# Fitting a minibinder to a GNAT acetyltransferase

The site on this GNAT family acetyltransferase, from an unclassified Leptotrichia, poses a mixed chemical problem. Hydrophobic side chains lie among charged ones, beside strands with polar backbone edges, and a binder has to compensate for the water it displaces from each polar group.

Target sequence: MILPLEEHQLKNGITCQIRSPIEEDAQKFMEYRKTTNSETYFLLRYPEEVNFSIEQAEKFLKEYSEDEKALLIFVFLNGEIAGSISLRGVSNMMKLKHRANFGVMVRKKYWNLGIGNLLITRMLQIAKDTGYEQVELGVFENNENAIRIYKKIGFEEWGRVRRAFKLKNGNYYDEIIMGIML

Starting minibinder, 93 residues: SRAEERAEEFFRFLDPEDAEKARAAFARTLADESGRSDPLWDVLRILSKGLGVPFLRRFARAVHENPDDFGLSPRQLSAVDFLVDEYSGFSAL

Here is the predicted structure of the unmutated complex.
Amino acid sequence: MILPLEEHQLKNGITCQIRSPIEEDAQKFMEYRKTTNSETYFLLRYPEEVNFSIEQAEKFLKEYSEDEKALLIFVFLNGEIAGSISLRGVSNMMKLKHRANFGVMVRKKYWNLGIGNLLITRMLQIAKDTGYEQVELGVFENNENAIRIYKKIGFEEWGRVRRAFKLKNGNYYDEIIMGIML
Amino acid sequence: SRAEERAEEFFRFLDPEDAEKARAAFARTLADESGRSDPLWDVLRILSKGLGVPFLRRFARAVHENPDDFGLSPRQLSAVDFLVDEYSGFSAL
Repeated sequence: MILPLEEHQLKNGITCQIRSPIEEDAQKFMEYRKTTNSETYFLLRYPEEVNFSIEQAEKFLKEYSEDEKALLIFVFLNGEIAGSISLRGVSNMMKLKHRANFGVMVRKKYWNLGIGNLLITRMLQIAKDTGYEQVELGVFENNENAIRIYKKIGFEEWGRVRRAFKLKNGNYYDEIIMGIML
Repeated sequence: SRAEERAEEFFRFLDPEDAEKARAAFARTLADESGRSDPLWDVLRILSKGLGVPFLRRFARAVHENPDDFGLSPRQLSAVDFLVDEYSGFSAL
């Protein structure tokens, strides 16, 4: 799916632009992914594991554009990608077609501007219009701020994977699987 | 080939049309002398959409345990990991 350019107001009157990616975004996308993975351990990869080519980035962005049941949205501020949300079907199997999942991230310098709420709320509207009946995500159990945001939007804990993450420092964290009915 | 036999352990669970597409994409993956991941991404997408992310993770585990059996390069293994992560629906705010 392709979301055309939209303008939205964030906290304190800041205006941002959101849209689906274009081919020219591939380099910015690579930089964005390396930056976000270096700013928090609440993503799956360490920065040294963010290792994909420009060709892989272009292929990845094109895949979302060509899939009528998938969506990728970038938020632009100051000429750079400030945040992103991805929506995908869980499976084409007839028992599973009604289910989608999503991934969301925001660059640390743009935290606390309401970008996460904007992206999730807009994605949920599109997910419902696409024909999905429920949307799910995975999150670190100790990402308390993110979980609070998801609960406020209406997400609930649907499952848990014990010791899903082992950090380099030897700490373990559960994965919480959260979901919402549309 | 051994690579095609190993991959067939996974493709046989797809609907016939998707299995044919996955086999063709995998054959293109093996024929890519550069070891680039582009055709492999089509295989991973077909597996994920057809059988779901848990099945894609089983494929990823198998290729990491015996990468030479699947005829996959280190660059192609990195692409497997990238797509598994992206398709897992993981969120961090």

The structures and binding effects described here may be plausible, but all are computed and none is measured.

Binder helices 3 and 5 meet a surface around target F60, and the binder's C-terminal tail runs between target strands at V104 and G138. Each variant is made from the parent sequence, meaning the best design up to that point.

## The tail and the loop after helix 3

When introduced into this binder, A92->V is predicted to impair binding. Like alanine, valine at this tail position touches target F42 and L43 and makes a backbone hydrogen bond with target V104. Neighbouring binder L93, however, loses target V106 and its hydrogen bond to target N143, so the branched side chain probably displaces the tip of the tail.

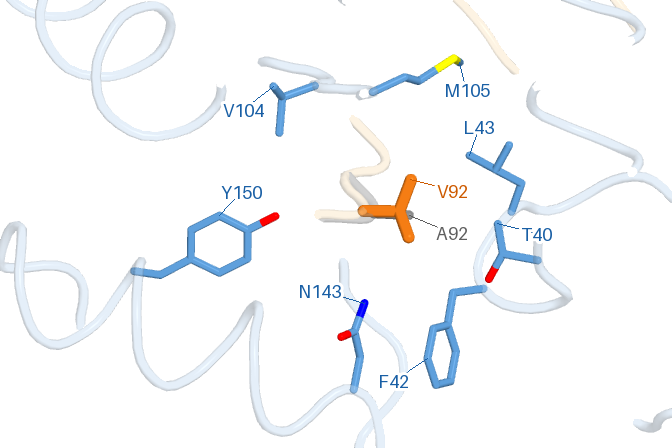
A92->V near target F42, L43 and V104, with the old side chain gray, the new one orange and target residues blue. The close-ups each come from a single predicted structure, whose polar contacts are dashed; only those that persist from model to model count as bonds in the text.

Next to the parent sequence, the A92->H variant is predicted to bind worse. Histidine adds contacts with target T40 and W111 and hydrogen-bonds to target N143, but binder L93 suffers the same losses as with valine. Bulk at 92 seems to come at its neighbour's expense.

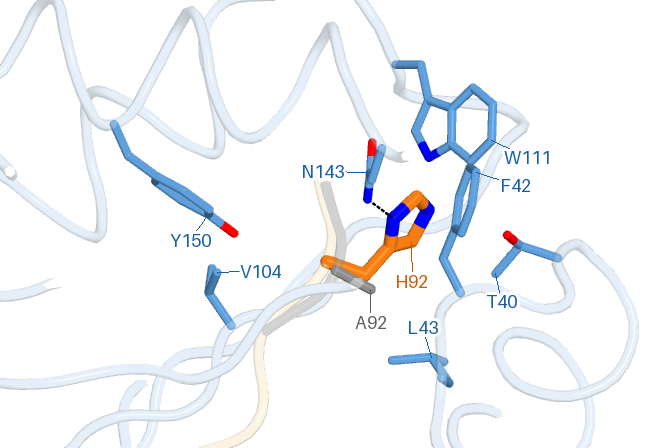
A92->H among target T40, F42, L43, W111 and N143.

L51->P may make the binder more potent than the parent sequence, by this prediction, and is carried forward. In the loop after helix 3, leucine only grazes target S91 and M93, and proline just adds a glancing approach to target L96. These contacts explain little, though proline's restricted backbone may steady the loop.

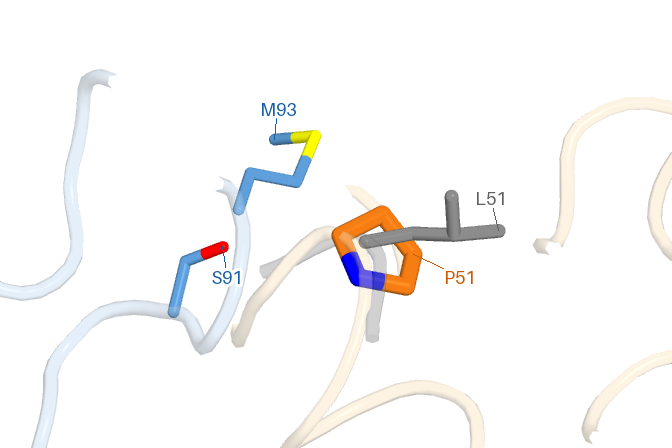
L51->P beside target S91 and M93.

My expectation from the model is that L93->N weakens binding. The terminal leucine sits in a largely hydrophobic pocket formed by target V104, V106, G116, A146, I149 and Y150. Asparagine gives up all of these for target W111, presumably because its amide is costly to bury there.

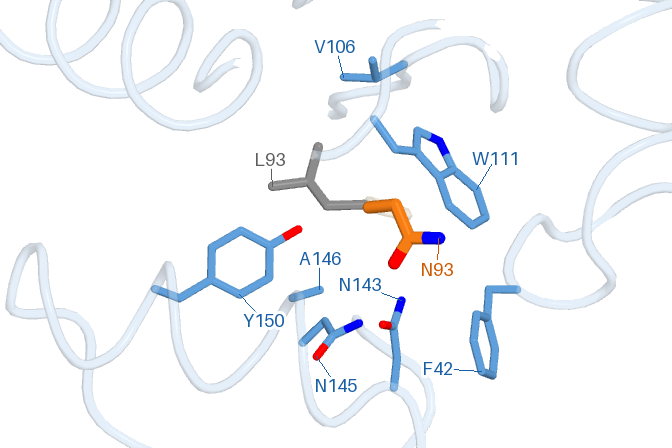
L93->N with target V106, W111, A146 and Y150.

Introduced together, G50->K/A92->G improve predicted binding, and both join the parent sequence. Lysine lies against target M93, replacing glycine's backbone hydrogen bonds to target S91 and N92. Binder G92 gives up target F42 and L43 but keeps its bond to target V104, while binder S88 and F90 gain backbone bonds to target N101 and F102, respectively. Some other tail contacts are lost. Glycine may let the tail settle against the strands, but neither mutation can be credited alone.

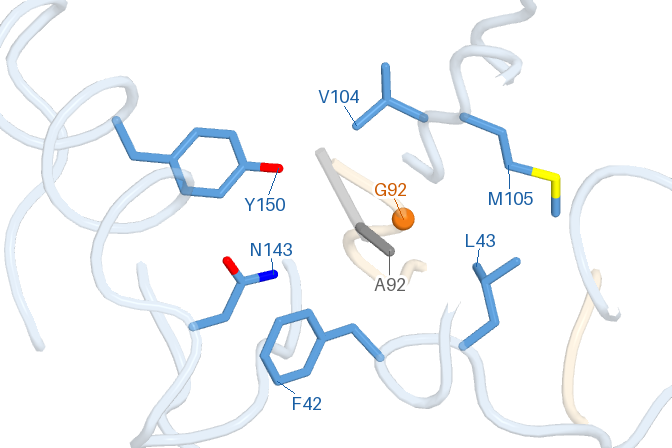
A92->G beside target F42, L43 and V104.

## Helices 3 and 5 and the adjoining tail

Compared with the parent sequence, the R45->K variant is predicted to bind about equally well, and is not kept. Either side chain reaches from helix 3 to form a salt bridge with target E63. Lysine avoids arginine's close approach to the positive target K59, with no evident benefit.

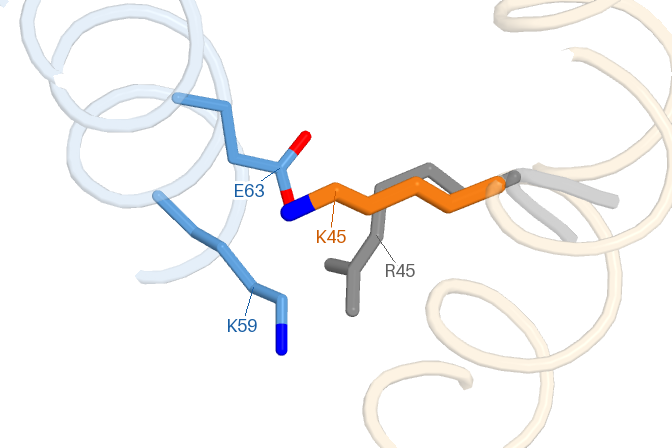
R45->K near target K59 and E63.

L83->K/E86->A is predicted to leave the binder less potent than the parent sequence. On helix 5, position 83 trades hydrophobic contact with target F60 for a salt bridge to target E63, and binder R45 loses its own bridge to that glutamate. Alanine at 86 still touches target F60 but cannot pair with target R33. The new bridge may merely replace an old one, and either mutation could be responsible for the decline.

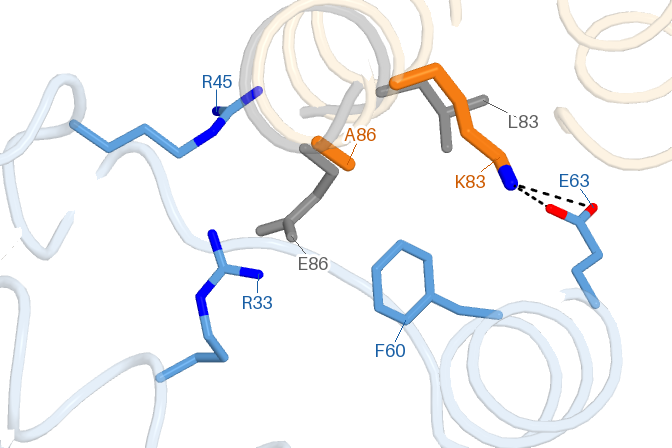
L83->K/E86->A with target R33, R45, F60 and E63.

My reading of the prediction is that G89->D greatly weakens binding. Glycine, early in the tail, makes a backbone hydrogen bond with target G138. Aspartate loses it, instead bonding to target S86 and pressing against target R88, N101 and F102, while binder Y87 loses its bond to target N101. There seems to be no room for this side chain without rerouting the backbone.

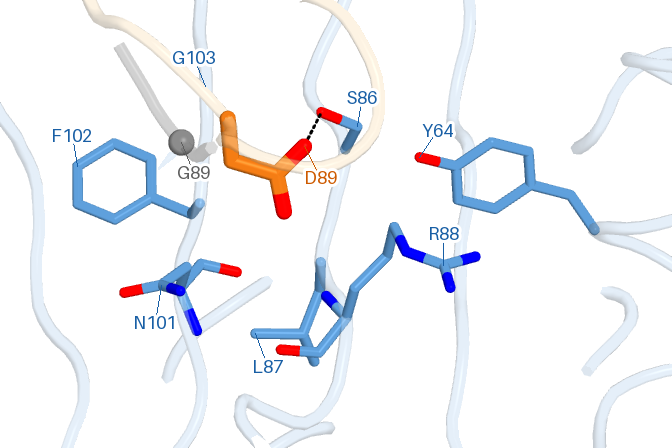
G89->D among target S86, R88, N101 and F102.

In this binder, Y87->F/L93->N impairs computed binding. Phenylalanine preserves tyrosine's contact with target R88 and the backbone bond to target N101. Asparagine again leaves the pocket for target W111, and binder F90 loses its backbone pairing with target F102 and V104. L93->N is the likelier cause, since it is also unfavorable alone.

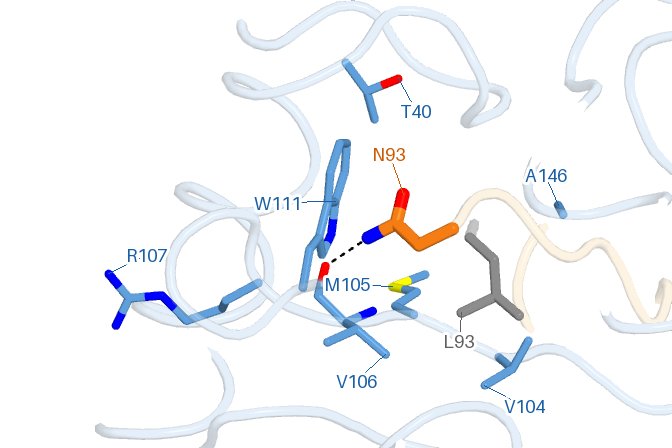
L93->N near target V104, V106 and W111.

Set against the parent sequence, the E86->K variant is predicted to bind far worse. The salt bridge to target R33 disappears, and lysine pairs with target E63 while lying against target F60 and Y64. Elsewhere, binder D42 loses its bridge to target K59, and binder S48 its bond to target R88. Repulsion from target R33 and R45 plausibly redirects the lysine and shifts the helices.

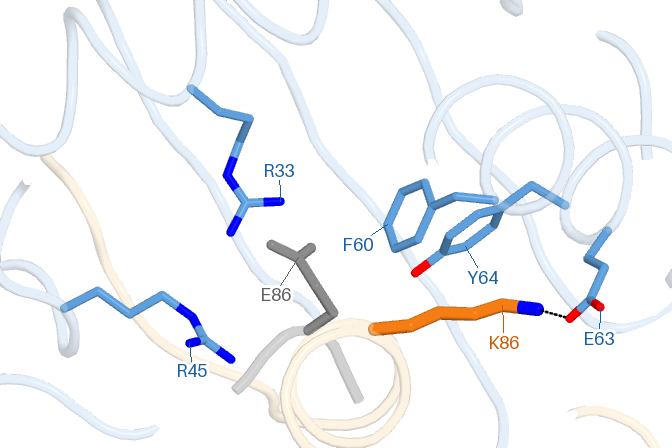
E86->K with target R33, R45, F60, E63 and Y64.

## The face around target Q56 and F60

A79->L may render the binder more potent than the parent sequence, according to the model, and is retained. Alanine on helix 5 has no consistent target partner, and leucine only brushes target Q56. Binder W41 gains a hydrogen bond to target E63, while binder L83 leaves target F60. The benefit may be indirect, through the seating of the helices.

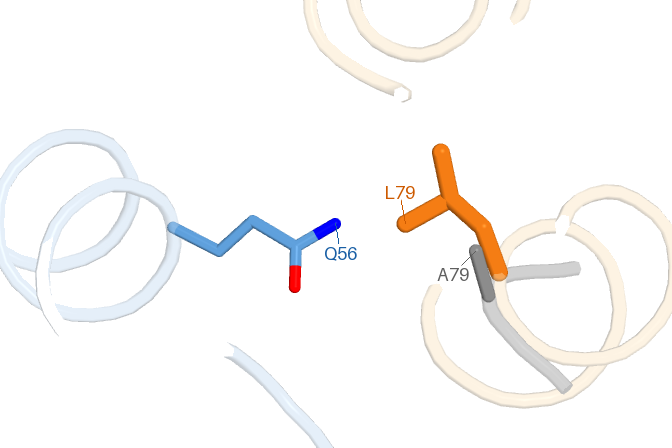
A79->L beside target Q56.

I expect from the computation that R36->W leaves binding about unchanged, so arginine stays. This loop position has no lasting target contact until tryptophan leans on target Q56, and binder S48 meanwhile loses its bond to target R88. A ring against a polar, probably exposed side chain seems to offer little.

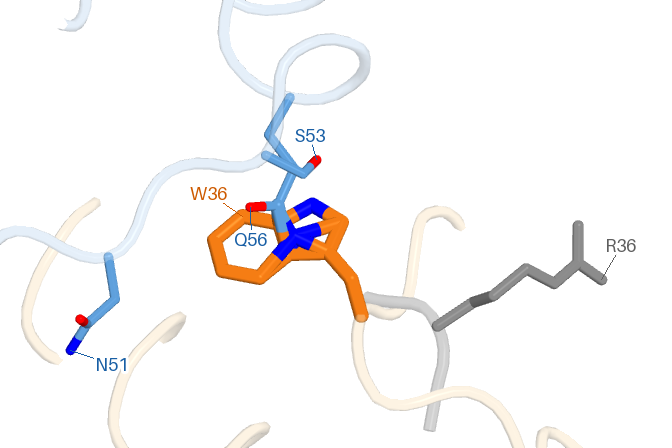
R36->W near target N51, S53 and Q56.

Placed in helix 3, W41->H has essentially no effect on predicted binding and is not adopted. Histidine keeps tryptophan's contacts with target K59 and F60 and its hydrogen bond to target E63, but lets go of target Q56. Binder L79 and L83 settle against target Q56 and F60, respectively, perhaps compensating for the smaller ring.

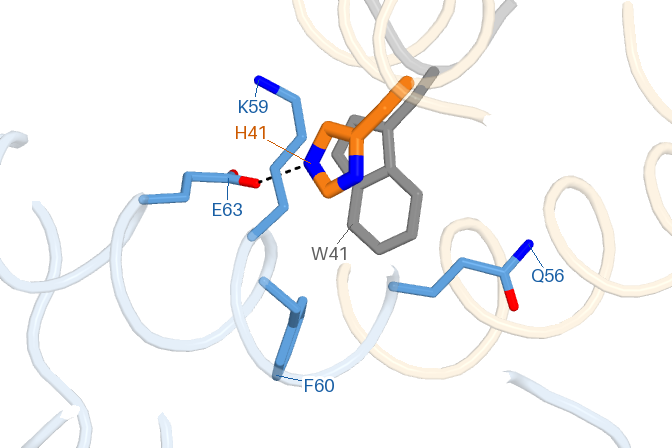
W41->H with target Q56, K59, F60 and E63.

Next to the parent sequence, the E86->D variant binds worse in the model. Glutamate here bridges to target R33 and R45. Aspartate, a methylene shorter, pairs with neither, although it touches target F60 and hydrogen-bonds to target Y64. Negative charge is apparently not enough without reach.

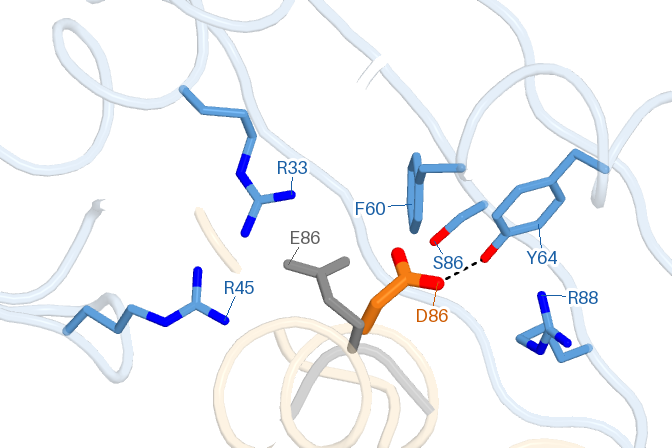
E86->D among target R33, R45, F60 and Y64.

F82->L is predicted to leave the binder about as potent as the parent sequence, which keeps phenylalanine. Leucine on helix 5 loses target F60 but still rests against target R45 and F52, adding a backbone hydrogen bond to that arginine. An aromatic ring seems dispensable here.

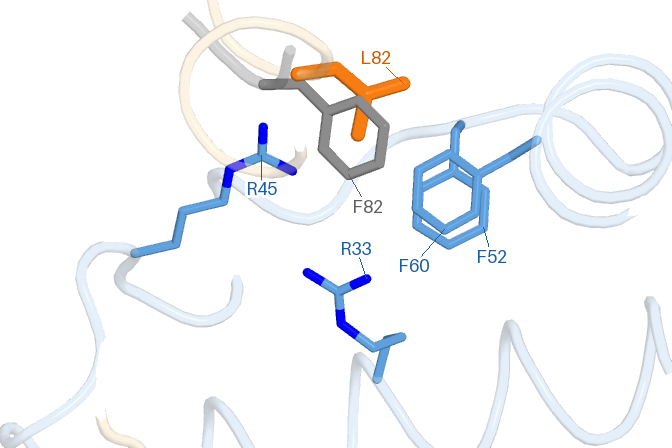
F82->L beside target R45, F52 and F60.

My expectation from the model is that E86->M strengthens binding, and it enters the parent sequence. Methionine gives up the bridges to target R33 and R45 and lies against target F29, R33 and F60, while binder D85 takes over the pairing with target R33. A long, neutral side chain probably suits this aromatic patch, which would also fit the poorer results with short aspartate, positive lysine and the alanine-containing pair.

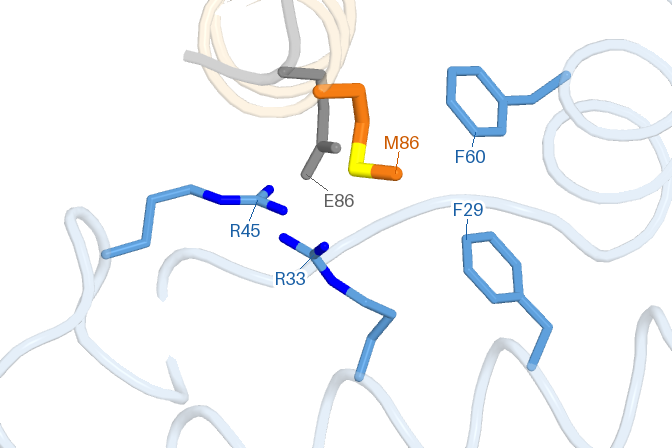
E86->M with target F29, R33, R45 and F60.

## The flanks of the helical interface

When introduced into this binder, K49->F/G52->I is predicted to impair binding severely. In the parent sequence, K49 on helix 3 forms a salt bridge with target D67 and a backbone bond with target N92, while loop residue G52 skims target V90 and S91. The variant cannot be placed reliably on the target, so its contacts are unknown. Lost charge pairing or a crowded loop could each contribute.

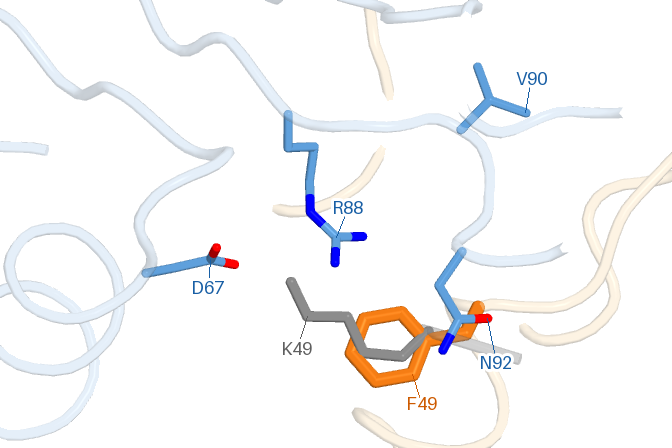
K49->F near target D67, R88, V90 and N92.

Relative to the parent sequence, the L79->S variant is predicted to bind worse. Serine loses leucine's light touch on target Q56. Binder M86 also loses target F29, and binder D85 its bridge to target R33, although other contacts form. As with the comparison to alanine, this suggests that a larger nonpolar residue at 79 helps position helix 5.

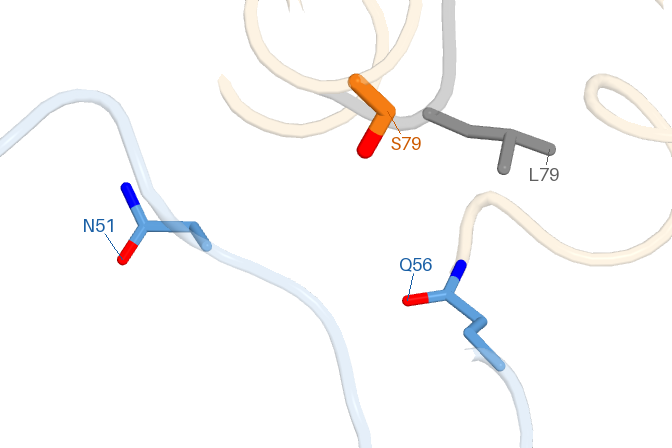
L79->S beside target N51 and Q56.

## The whole interface

The best design carries G50->K/L51->P/A79->L/E86->M/A92->G. It is predicted to bind far better than the starting design, with a confidently modelled interface.

Final sequence: SRAEERAEEFFRFLDPEDAEKARAAFARTLADESGRSDPLWDVLRILSKKPGVPFLRRFARAVHENPDDFGLSPRQLSLVDFLVDMYSGFSGL

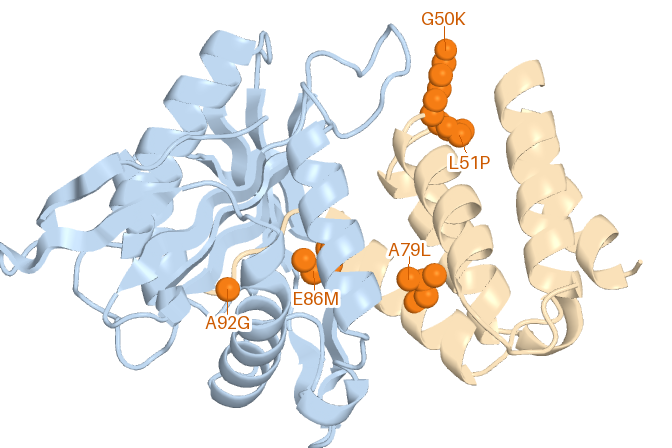
The final complex, with the target pale blue, the binder pale orange and side chains that differ from the start as orange spheres.

The predictions favor a tail whose backbone pairs with target F102, V104 and G138. That goes with glycine at binder positions 89 and 92, an aromatic F90 among target L43, L44, F140 and F165, and a hydrophobic L93 in the pocket by target V104, V106 and Y150. They disfavor aspartate at 89, added bulk at 92 and a polar amide at 93.

On binder helix 5, they favor a long nonpolar residue at 86 against target F29 and F60, with binder D85 pairing with the nearby target arginines. Short or positive side chains at 86 fare poorly, and leucine at 79 does better than alanine or serine. Binder positions 41, 45 and 82 tolerate substitutes that preserve their main contacts. Around the end of helix 3, the favored design has proline at 51, lysine at 50 (tested only together with glycine at 92), and K49 paired with target D67. Replacing binder K49 and G52 together with bulky hydrophobic residues is strongly disfavored.